The target is the HTH-type transcriptional regulator CysL from Burkholderiaceae.

Target sequence: MMTPLNWDLCRTFLAVLTEGSLSGAARALGITQPTVGRHIASLEAVLGQTLFTRSQTGLLPTDAAASLRVVTRV

Starting antibody Fv, with its heavy (H:) and light (L:) chains each numbered sequentially: VH: QVQLQQSGPELVRPGVSVKISCKGSGYTIKYWGMHWVKQSHAESLEWIGVILAALDWTNYNQKFKDKATMTVDISSSTAYLELARLTSEDSAIYYCARVDAPSRGFLYWGQGTLVTVSS VL: DIVMTQTPKFLLVSAGDKVTITCKASQSVSNLLTWYQQKPGQSPKLLIYYASNRHTGVPDRFTGSGYGTDFTFTISTVQAEDLAVYFCQQRSSSPLTFGGGTKVEIK

The predicted pose of the binder on its target:
Amino acid sequence: MMTPLNWDLCRTFLAVLTEGSLSGAARALGITQPTVGRHIASLEAVLGQTLFTRSQTGLLPTDAAASLRVVTRV
Amino acid sequence: QVQLQQSGPELVRPGVSVKISCKGSGYTIKYWGMHWVKQSHAESLEWIGVILAALDWTNYNQKFKDKATMTVDISSSTAYLELARLTSEDSAIYYCARVDAPSRGFLYWGQGTLVTVSS
Amino acid sequence: DIVMTQTPKFLLVSAGDKVTITCKASQSVSNLLTWYQQKPGQSPKLLIYYASNRHTGVPDRFTGSGYGTDFTFTISTVQAEDLAVYFCQQRSSSPLTFGGGTKVEIK
């Protein structure tokens, strides 16, 4: 299920960047981890760009995520 | 049904610029990334970049950042690719493309715009 | 940039033959690997996404497999209408990059 592009998606994205994990972002925002996951997936779908990749230590932001942070930080 | 309709072929001399268009219909263009792809020959596809108008966001392949400029006119539902200071190496077919949400692959493609740079 | 090395560059086969095309990524792209078909004079057509999922309407003879760096695309029994150039594309990191293509011709 795709959530329409809105500022909630951007807020979730920034929380995942800050916390380094979906679960950390969920706790910080007071929403469920599945909701965090759906928000990131929806944002990735409309961009056509991957924003995070998995590593053994957690999520790593991609170059697309770095550029998106600049326009969404406000 | 999503459709992408591109402007017609361009025959230009070296050193000038060209601006090609991609009109999107069947969806709201500002809410979806519009990608651009260069095909120099049958076996060479290169990603130029993506623009998302709703966030005023672009992500360029660094190879093209000094060559290509992507814009969107939301009121006309049209994306543009401008190619500057053309050389023969810029002769190619240029496609606009949009992802399909479930696959995240390029399901929707324009028909391509042939740019020929000749002396 | 992630380099996608696609082999072979060219195949001349008979109808009914099995076609196997490989793509190797210079670093892991997990399953974020897409296969396209481009027939002469046409735009690319999406066939396989997430390495192994056929897009709606794509015939069963087209399959994909792989994870990480090594990916395989197969046409089990090639048909005349499969004459095309086939491309892989990684979608894991920017810039998005394509393989060099495989031209398949039917004799």
């Amino acid at each position: 299920m795709m959530t329409p592009l809105n500022w909630d998606l951007c807020r979730t994205f920034l929380a995942v960047l800050t916390e380094g994990s979906l679960s950390g972002a969920a706790r910080a925002l007071g929403i469920t981890q599945p909701t965090v996951g759906r928000h990131i997936a929806s944002l990735e779908a409309v961009l056509g760009q991957t924003l995070f990749t998995r590593s053994q230590t957690g999520l790593l932001p991609t170059d697309a995520a770095a550029s998106l942070r600049v326009v969404t930080r406000v | 049904q999503v459709q992408l309709q591109q402007s017609g072929p361009e025959l230009v001399r070296p050193g000038v610029s060209v601006k090609i268009s991609c009109k999107g219909s069947g969806y709201t263009i500002k809410y979806w990334g519009m990608h651009w792809v260069k095909q120099s020959h049958a076996e060479s596809l290169e990603w130029i970049g993506v623009i998302l108008a709703a966030l005023d966001w672009t992500n360029y392949n660094q190879k093209f950042k000094d060559k290509a400029t992507m814009t969107v006119d939301i009121s006309s539902s049209t994306a543009y690719l401008e190619l500057a200071r053309l050389t023969s190496e810029d002769s190619a077919i240029y496609y606009c493309a949009r992802v399909d949400a479930p696959s995240r692959g390029f399901l929707y493609w324009g028909q391509g715009t042939l740019v020929t740079v000749s002396s | 940039d992630i380099v996608m090395t696609q082999t072979p560059k060219f195949l001349l086969v008979s109808a009914g033959d099995k076609v196997t095309i490989t793509c190797k990524a210079s670093q892991s792209v997990s399953n974020l690997l897409t296969w396209y078909q481009q027939k002469p004079g046409q735009s690319p057509k999406l066939l396989i996404y997430y390495a192994s999922n056929r897009h709606t309407g794509v015939p069963d003879r087209f399959t994909g497999s792989g994870y990480g760096t090594d990916f395989t695309f197969t046409i089990s029994t090639v048909q005349a209408e499969d004459l095309a150039v086939y491309f892989c594309q990684q979608r894991s990191s920017s810039p998005l990059t394509f393989g060099g293509g495989t031209k398949v011709e039917i004799k």

All structures and effects on binding described here are computational predictions, and none has been measured.

## Variant 1: H:Leu55Met

H:Leu55, in CDR-H2, rests against the target's helical residues Trp7 and Cys10 (target residues carry no prefix). With methionine in its place, predicted affinity is lower. The new side chain lies against Leu5 and Leu68 instead, and H:Arg104 loses its packing against Glu44. A flexible, unbranched chain probably fits this hydrophobic patch less well than leucine does.

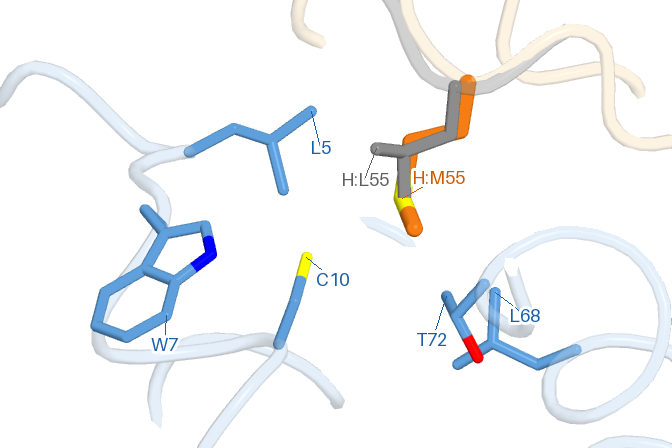
H:Leu55Met near Leu5, Trp7, Cys10 and Leu68, with the old side chain in gray, the new one in orange and target residues in blue. In every panel, a dashed line is a polar contact in that particular model; some don't hold up in repeat predictions, and the text doesn't count them.

## Variant 2: L:Arg91His

In CDR-L3, L:Arg91 hydrogen-bonds to the backbone of Gly48 and uses its own backbone to bond with Thr50. The modelled interface deteriorates with histidine. The Thr50 bond survives, but the Gly48 bond disappears, as does the one from H:Arg104 to the Ala41 backbone. Histidine may be too short to reach the target loop as arginine does.

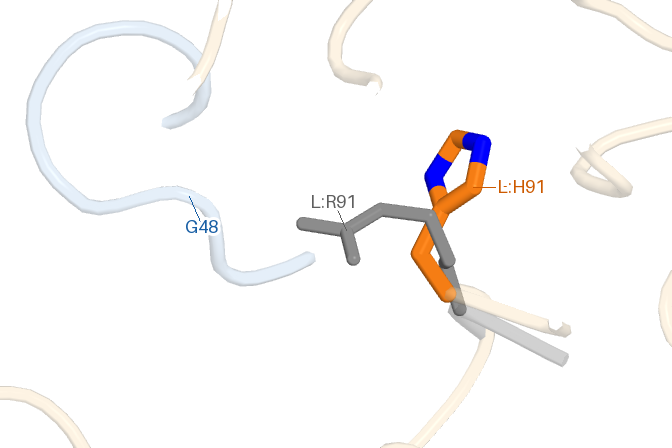
L:Arg91His beside target Gly48.

## Variant 3: H:Val50Glu

This replacement puts a charge in CDR-H2, where H:Val50 sits against Gln49. Predicted affinity is much lower. Glutamate touches Leu47 and hydrogen-bonds to Gln49, while H:His35 loses contact with Gly48 and H:Arg104 gains contact with Ala45. The new bond probably cannot repay the cost of stripping water from a carboxylate next to a leucine.

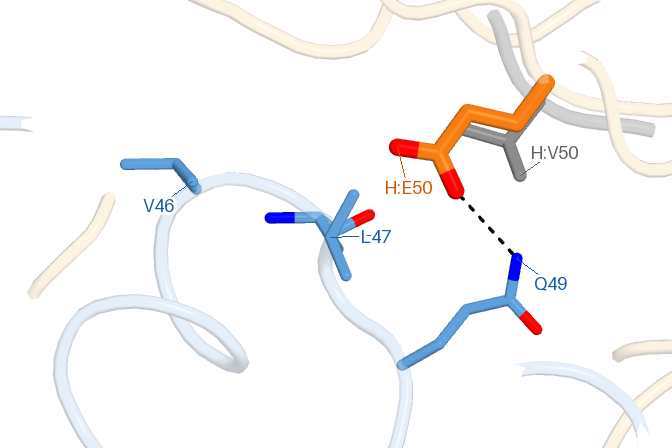
H:Val50Glu with target Val46, Leu47 and Gln49.

## Variant 4: H:Val50Met

The same valine, in contact with Gln49, now becomes a longer, uncharged methionine. The modelled interface deteriorates, though less than with glutamate. Methionine only grazes Leu47 and Gln49. Taken together, the two replacements suggest that the site suits a compact nonpolar residue, and that extra length brings no better fit.

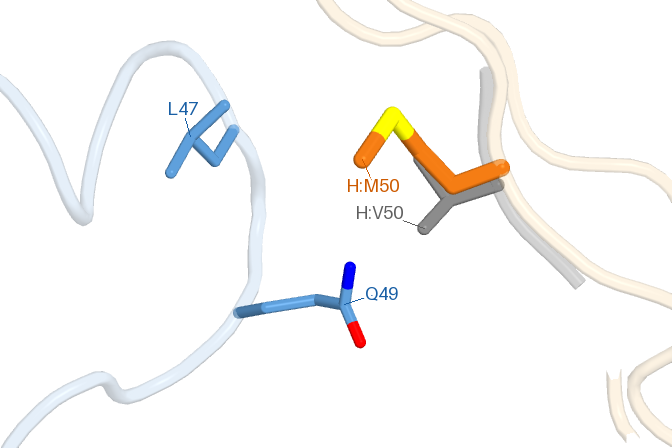
H:Val50Met with target Leu47 and Gln49.

## Variant 5: L:Leu96Ile

L:Leu96 of CDR-L3 makes only glancing contact with Gly48 and Gln49. Its isomer leaves predicted affinity essentially unchanged, and the incumbent, the best design so far, stays. Isoleucine brushes the same residues, probably supplying equivalent bulk. H:Arg104's packing against Glu44 and L:Arg91's bond to Gly48 both vanish, so their loss alone may not explain the earlier declines.

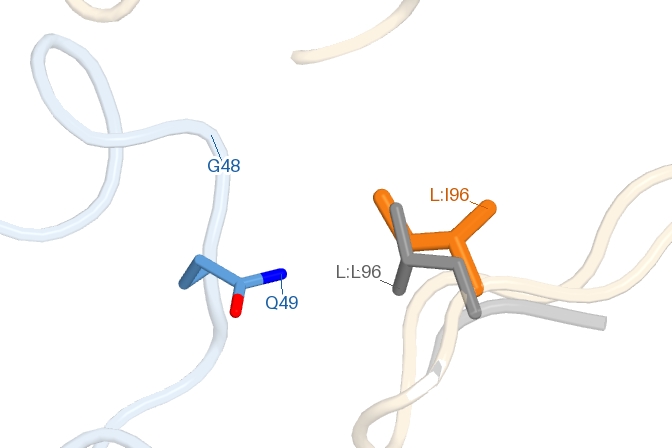
L:Leu96Ile near target Gly48 and Gln49.

## Variant 6: H:Leu55Val

This replacement shortens the leucine that meets Trp7 and Cys10. Predicted affinity falls sharply. The complex can no longer be modelled with confidence, so there are no new contacts to interpret. Valine may be too short to fill the patch, which, alongside the methionine result, would point to a need for leucine's particular reach and shape.

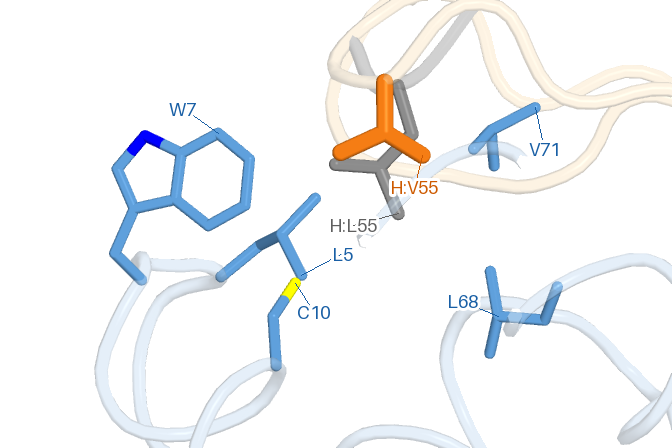
H:Leu55Val with target Leu5, Trp7, Cys10, Leu68 and Val71.

## Variant 7: L:Ser92Tyr

L:Ser92, in CDR-L3, lies at the margin of Thr50, Thr53 and Thr62. With tyrosine, the modelled interface is about as good as before, and the incumbent is retained. The new residue makes a backbone hydrogen bond to Thr50 and leans on Thr53 in a target strand, while H:Trp57 picks up Ala64. The contacts do not explain why these additions bring no gain.

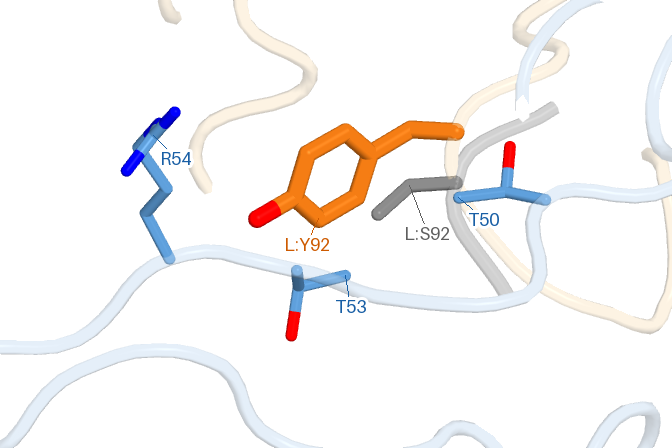
L:Ser92Tyr near target Thr50, Thr53 and Arg54.

## Variant 8: H:Val99Ser

H:Val99 of CDR-H3 lies against Gly48, just past the end of a target helix. Predicted affinity is higher with serine, and this variant becomes the incumbent. Serine hydrogen-bonds to the Ala45 backbone, while H:Arg104 trades its bond to Ala41 for packing against Ala41 and Ala45. Helix ends expose backbone carbonyls, and a small hydroxyl-bearing side chain can probably satisfy one where valine cannot.

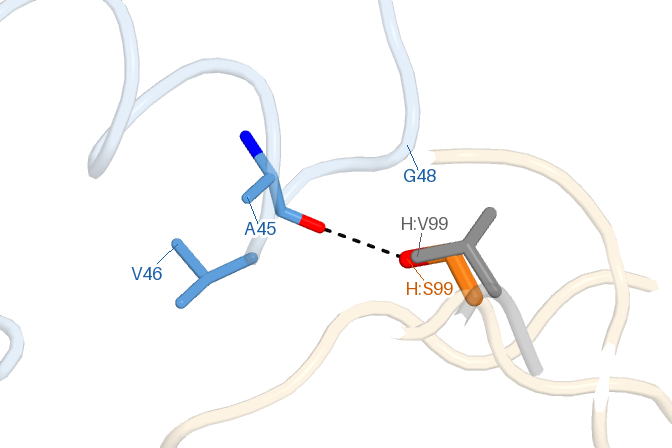
H:Val99Ser with target Ala45, Val46 and Gly48.

## Variant 9: H:Leu55Met

Methionine is now tried in the design carrying H:Ser99, where H:Leu55 contacts Cys10. Once again, predicted affinity is lower. Methionine keeps Cys10 and adds Leu5 and Leu68, so touching more of the target does not ensure a better prediction. The cost of ordering its flexible chain may outweigh the additions.

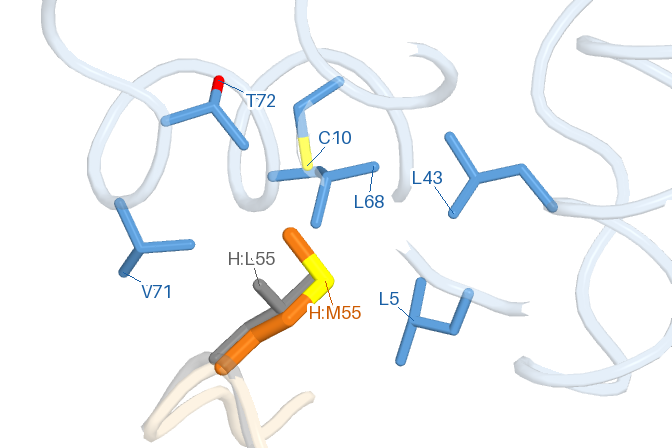
H:Leu55Met among target Leu5, Cys10, Leu43, Leu68, Val71 and Thr72.

## Variant 10: L:Leu96Ser

A small polar residue replaces the leucine that skims Gly48 and Gln49. The modelled interface deteriorates, and serine makes no consistent contact with the target. Since isoleucine is tolerated, hydrophobic bulk seems to matter here, perhaps because it supports the neighbouring binder residues that face this loop.

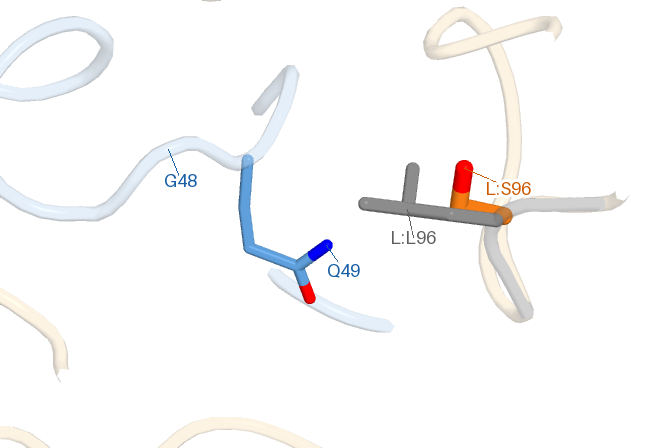
L:Leu96Ser near target Gly48 and Gln49.

## Variant 11: H:Ala101Val

H:Ala101, in CDR-H3, touches Met2 near the target's N-terminus. Enlarging it to valine gives a far lower predicted affinity. Valine still touches Met2, so the contacts leave the drop unexplained. One possibility is that its branched side chain crowds the site or strains the CDR-H3 loop.

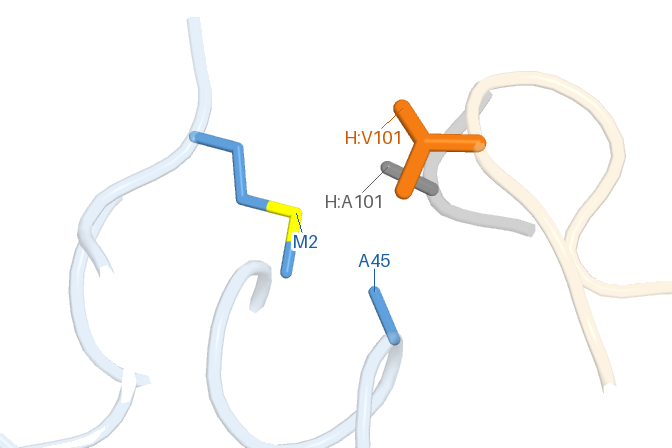
H:Ala101Val with target Met2 and Ala45.

## Variant 12: H:Arg104His

In the incumbent, H:Arg104 of CDR-H3 lies along Ala41, Glu44 and Ala45 and forms a salt bridge with Glu44. The modelled interface improves with histidine, which is carried forward together with H:Ser99. The salt bridge is gone, but histidine keeps the packing and hydrogen-bonds to the Ala41 backbone, and H:Ser99 gains a bond to the Gly48 backbone. A compact ring seems to suit this alanine-rich helix face better than a long, mobile charged chain.

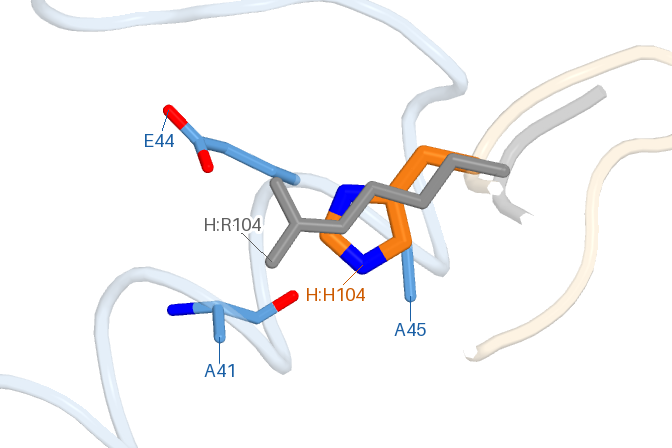
H:Arg104His against target Ala41, Glu44 and Ala45.

## Variant 13: H:Ser99Val

This replacement restores the original valine, removing a serine that now bonds to the backbones of Ala45 and Gly48. Predicted affinity drops steeply. Valine touches both residues without bonding to them, and H:His104 loses both its bond and its packing with Ala41. The benefit of histidine may therefore depend on what occupies H:99.

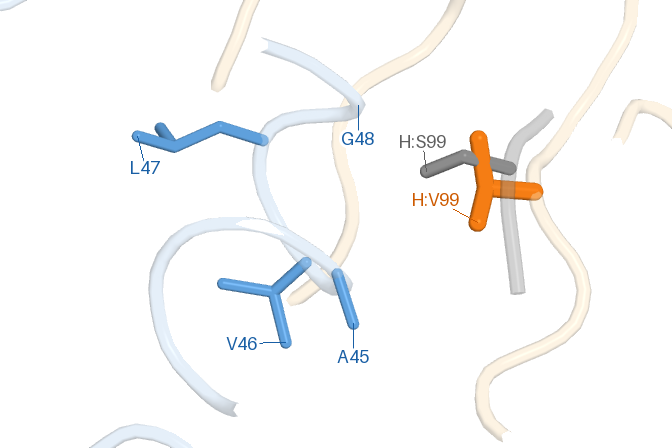
H:Ser99Val with target Ala45, Val46, Leu47 and Gly48.

## Variant 14: H:Ala54Phe

H:Ala54 of CDR-H2 only just reaches Leu5. Phenylalanine raises predicted affinity, and the variant takes over as the incumbent, retaining H:Ser99 and H:His104. The ring spreads across Leu5, Asn6 and Trp7, and neighbouring H:Leu55 gains contact with Thr72. It probably covers a largely hydrophobic surface that alanine leaves exposed.

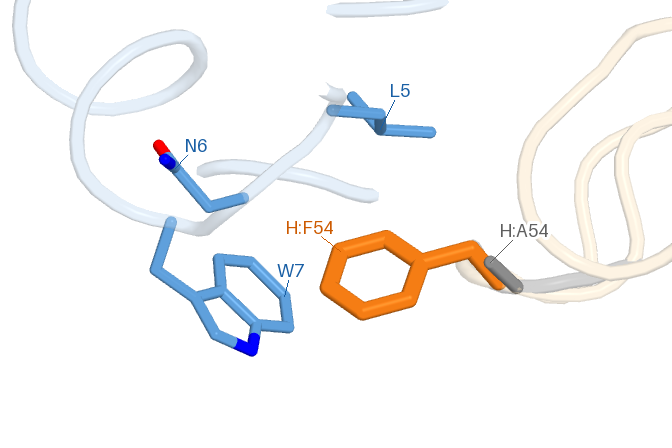
H:Ala54Phe against target Leu5, Asn6 and Trp7.

## Variant 15: H:Ser99Thr

Threonine adds a methyl group to the serine that bonds with the Ala45 and Gly48 backbones. Predicted affinity holds about level, so serine stays. Threonine keeps the Ala45 bond but not the Gly48 bond, and H:Trp57 loses packing against Ser67. Because threonine is shaped much like valine, the comparison suggests that the hydroxyl matters more here than the absence of branching.

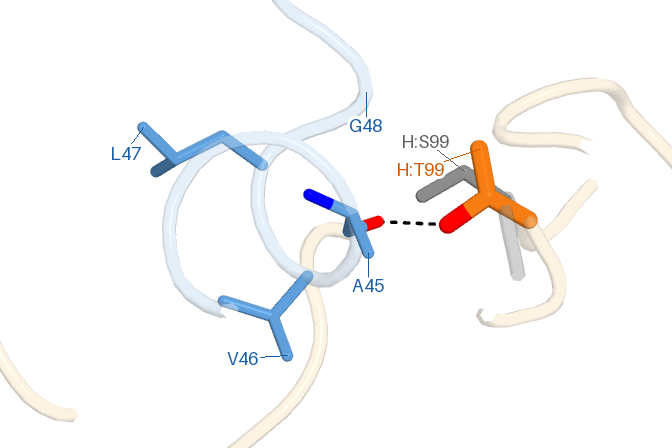
H:Ser99Thr with target Ala45, Val46, Leu47 and Gly48.

## Variant 16: H:Ser99Ile

The same serine, bonded to Ala45 and Gly48, gives way to a larger hydrocarbon side chain. The modelled interface deteriorates severely. Like valine, isoleucine lies against both residues with no hydrogen bond, and H:His104 again loses its hold on Ala41. A nonpolar group here likely covers backbone atoms while leaving them without a bonding partner.

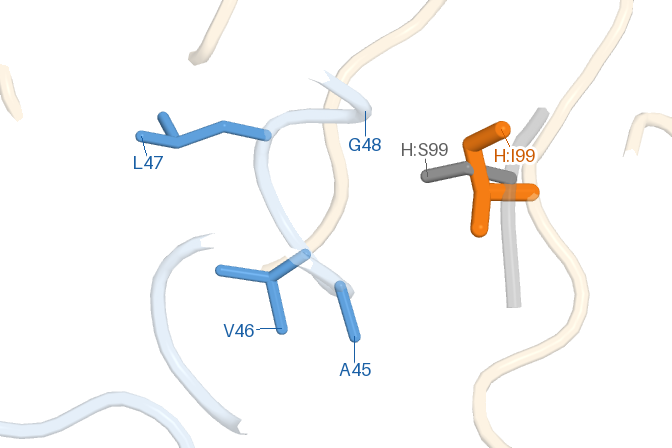
H:Ser99Ile with target Ala45, Val46, Leu47 and Gly48.

## What the predictions favor

The best design overall is H:Ala54Phe/H:Val99Ser/H:Arg104His. Its interface is modelled with confidence, and its predicted affinity is far higher than that of the starting antibody.

Final sequence: VH: QVQLQQSGPELVRPGVSVKISCKGSGYTIKYWGMHWVKQSHAESLEWIGVILAFLDWTNYNQKFKDKATMTVDISSSTAYLELARLTSEDSAIYYCARSDAPSHGFLYWGQGTLVTVSS VL: DIVMTQTPKFLLVSAGDKVTITCKASQSVSNLLTWYQQKPGQSPKLLIYYASNRHTGVPDRFTGSGYGTDFTFTISTVQAEDLAVYFCQQRSSSPLTFGGGTKVEIK

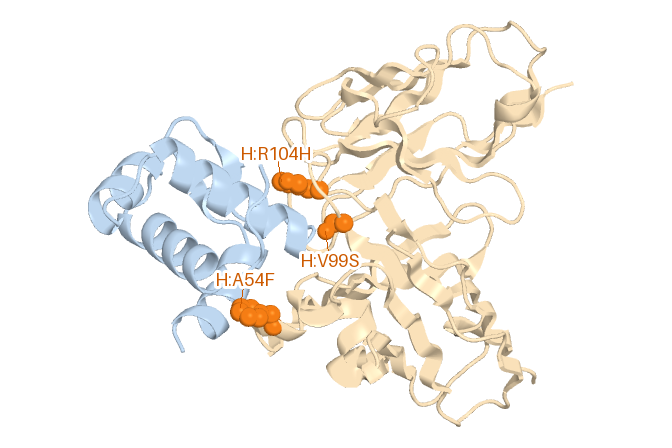
The final complex, with the target in pale blue, the binder in pale orange and the side chains that differ from the start as orange spheres.

Along the target's helix end and loop, from Ala41 to Thr50, the predictions favor hydrogen bonds to the backbone. H:99 needs a small hydroxyl-bearing residue, serine or threonine, and histidine is preferred to arginine at H:104 when serine is present. H:Gly33 and H:His35 add bonds to Val46 and Leu47, though neither is varied. Beside the loop, the models prefer compact valine at H:50, arginine over histidine at L:91, and leucine or isoleucine at L:96.

On the hydrophobic surface around Leu5, Trp7, Cys10, Leu68 and Val71, the predictions favor well-fitted nonpolar side chains: phenylalanine at H:54 and leucine at H:55. The untested H:Tyr31, H:Leu52 and H:Trp57 also cover this surface, while H:Trp32 and H:Ala101 meet Met2.

The replacements to avoid, according to the models, are valine or isoleucine at H:99, glutamate or methionine at H:50, methionine or valine at H:55, valine at H:101 and serine at L:96. Added contact alone, as with tyrosine at L:92, does not guarantee a higher predicted affinity.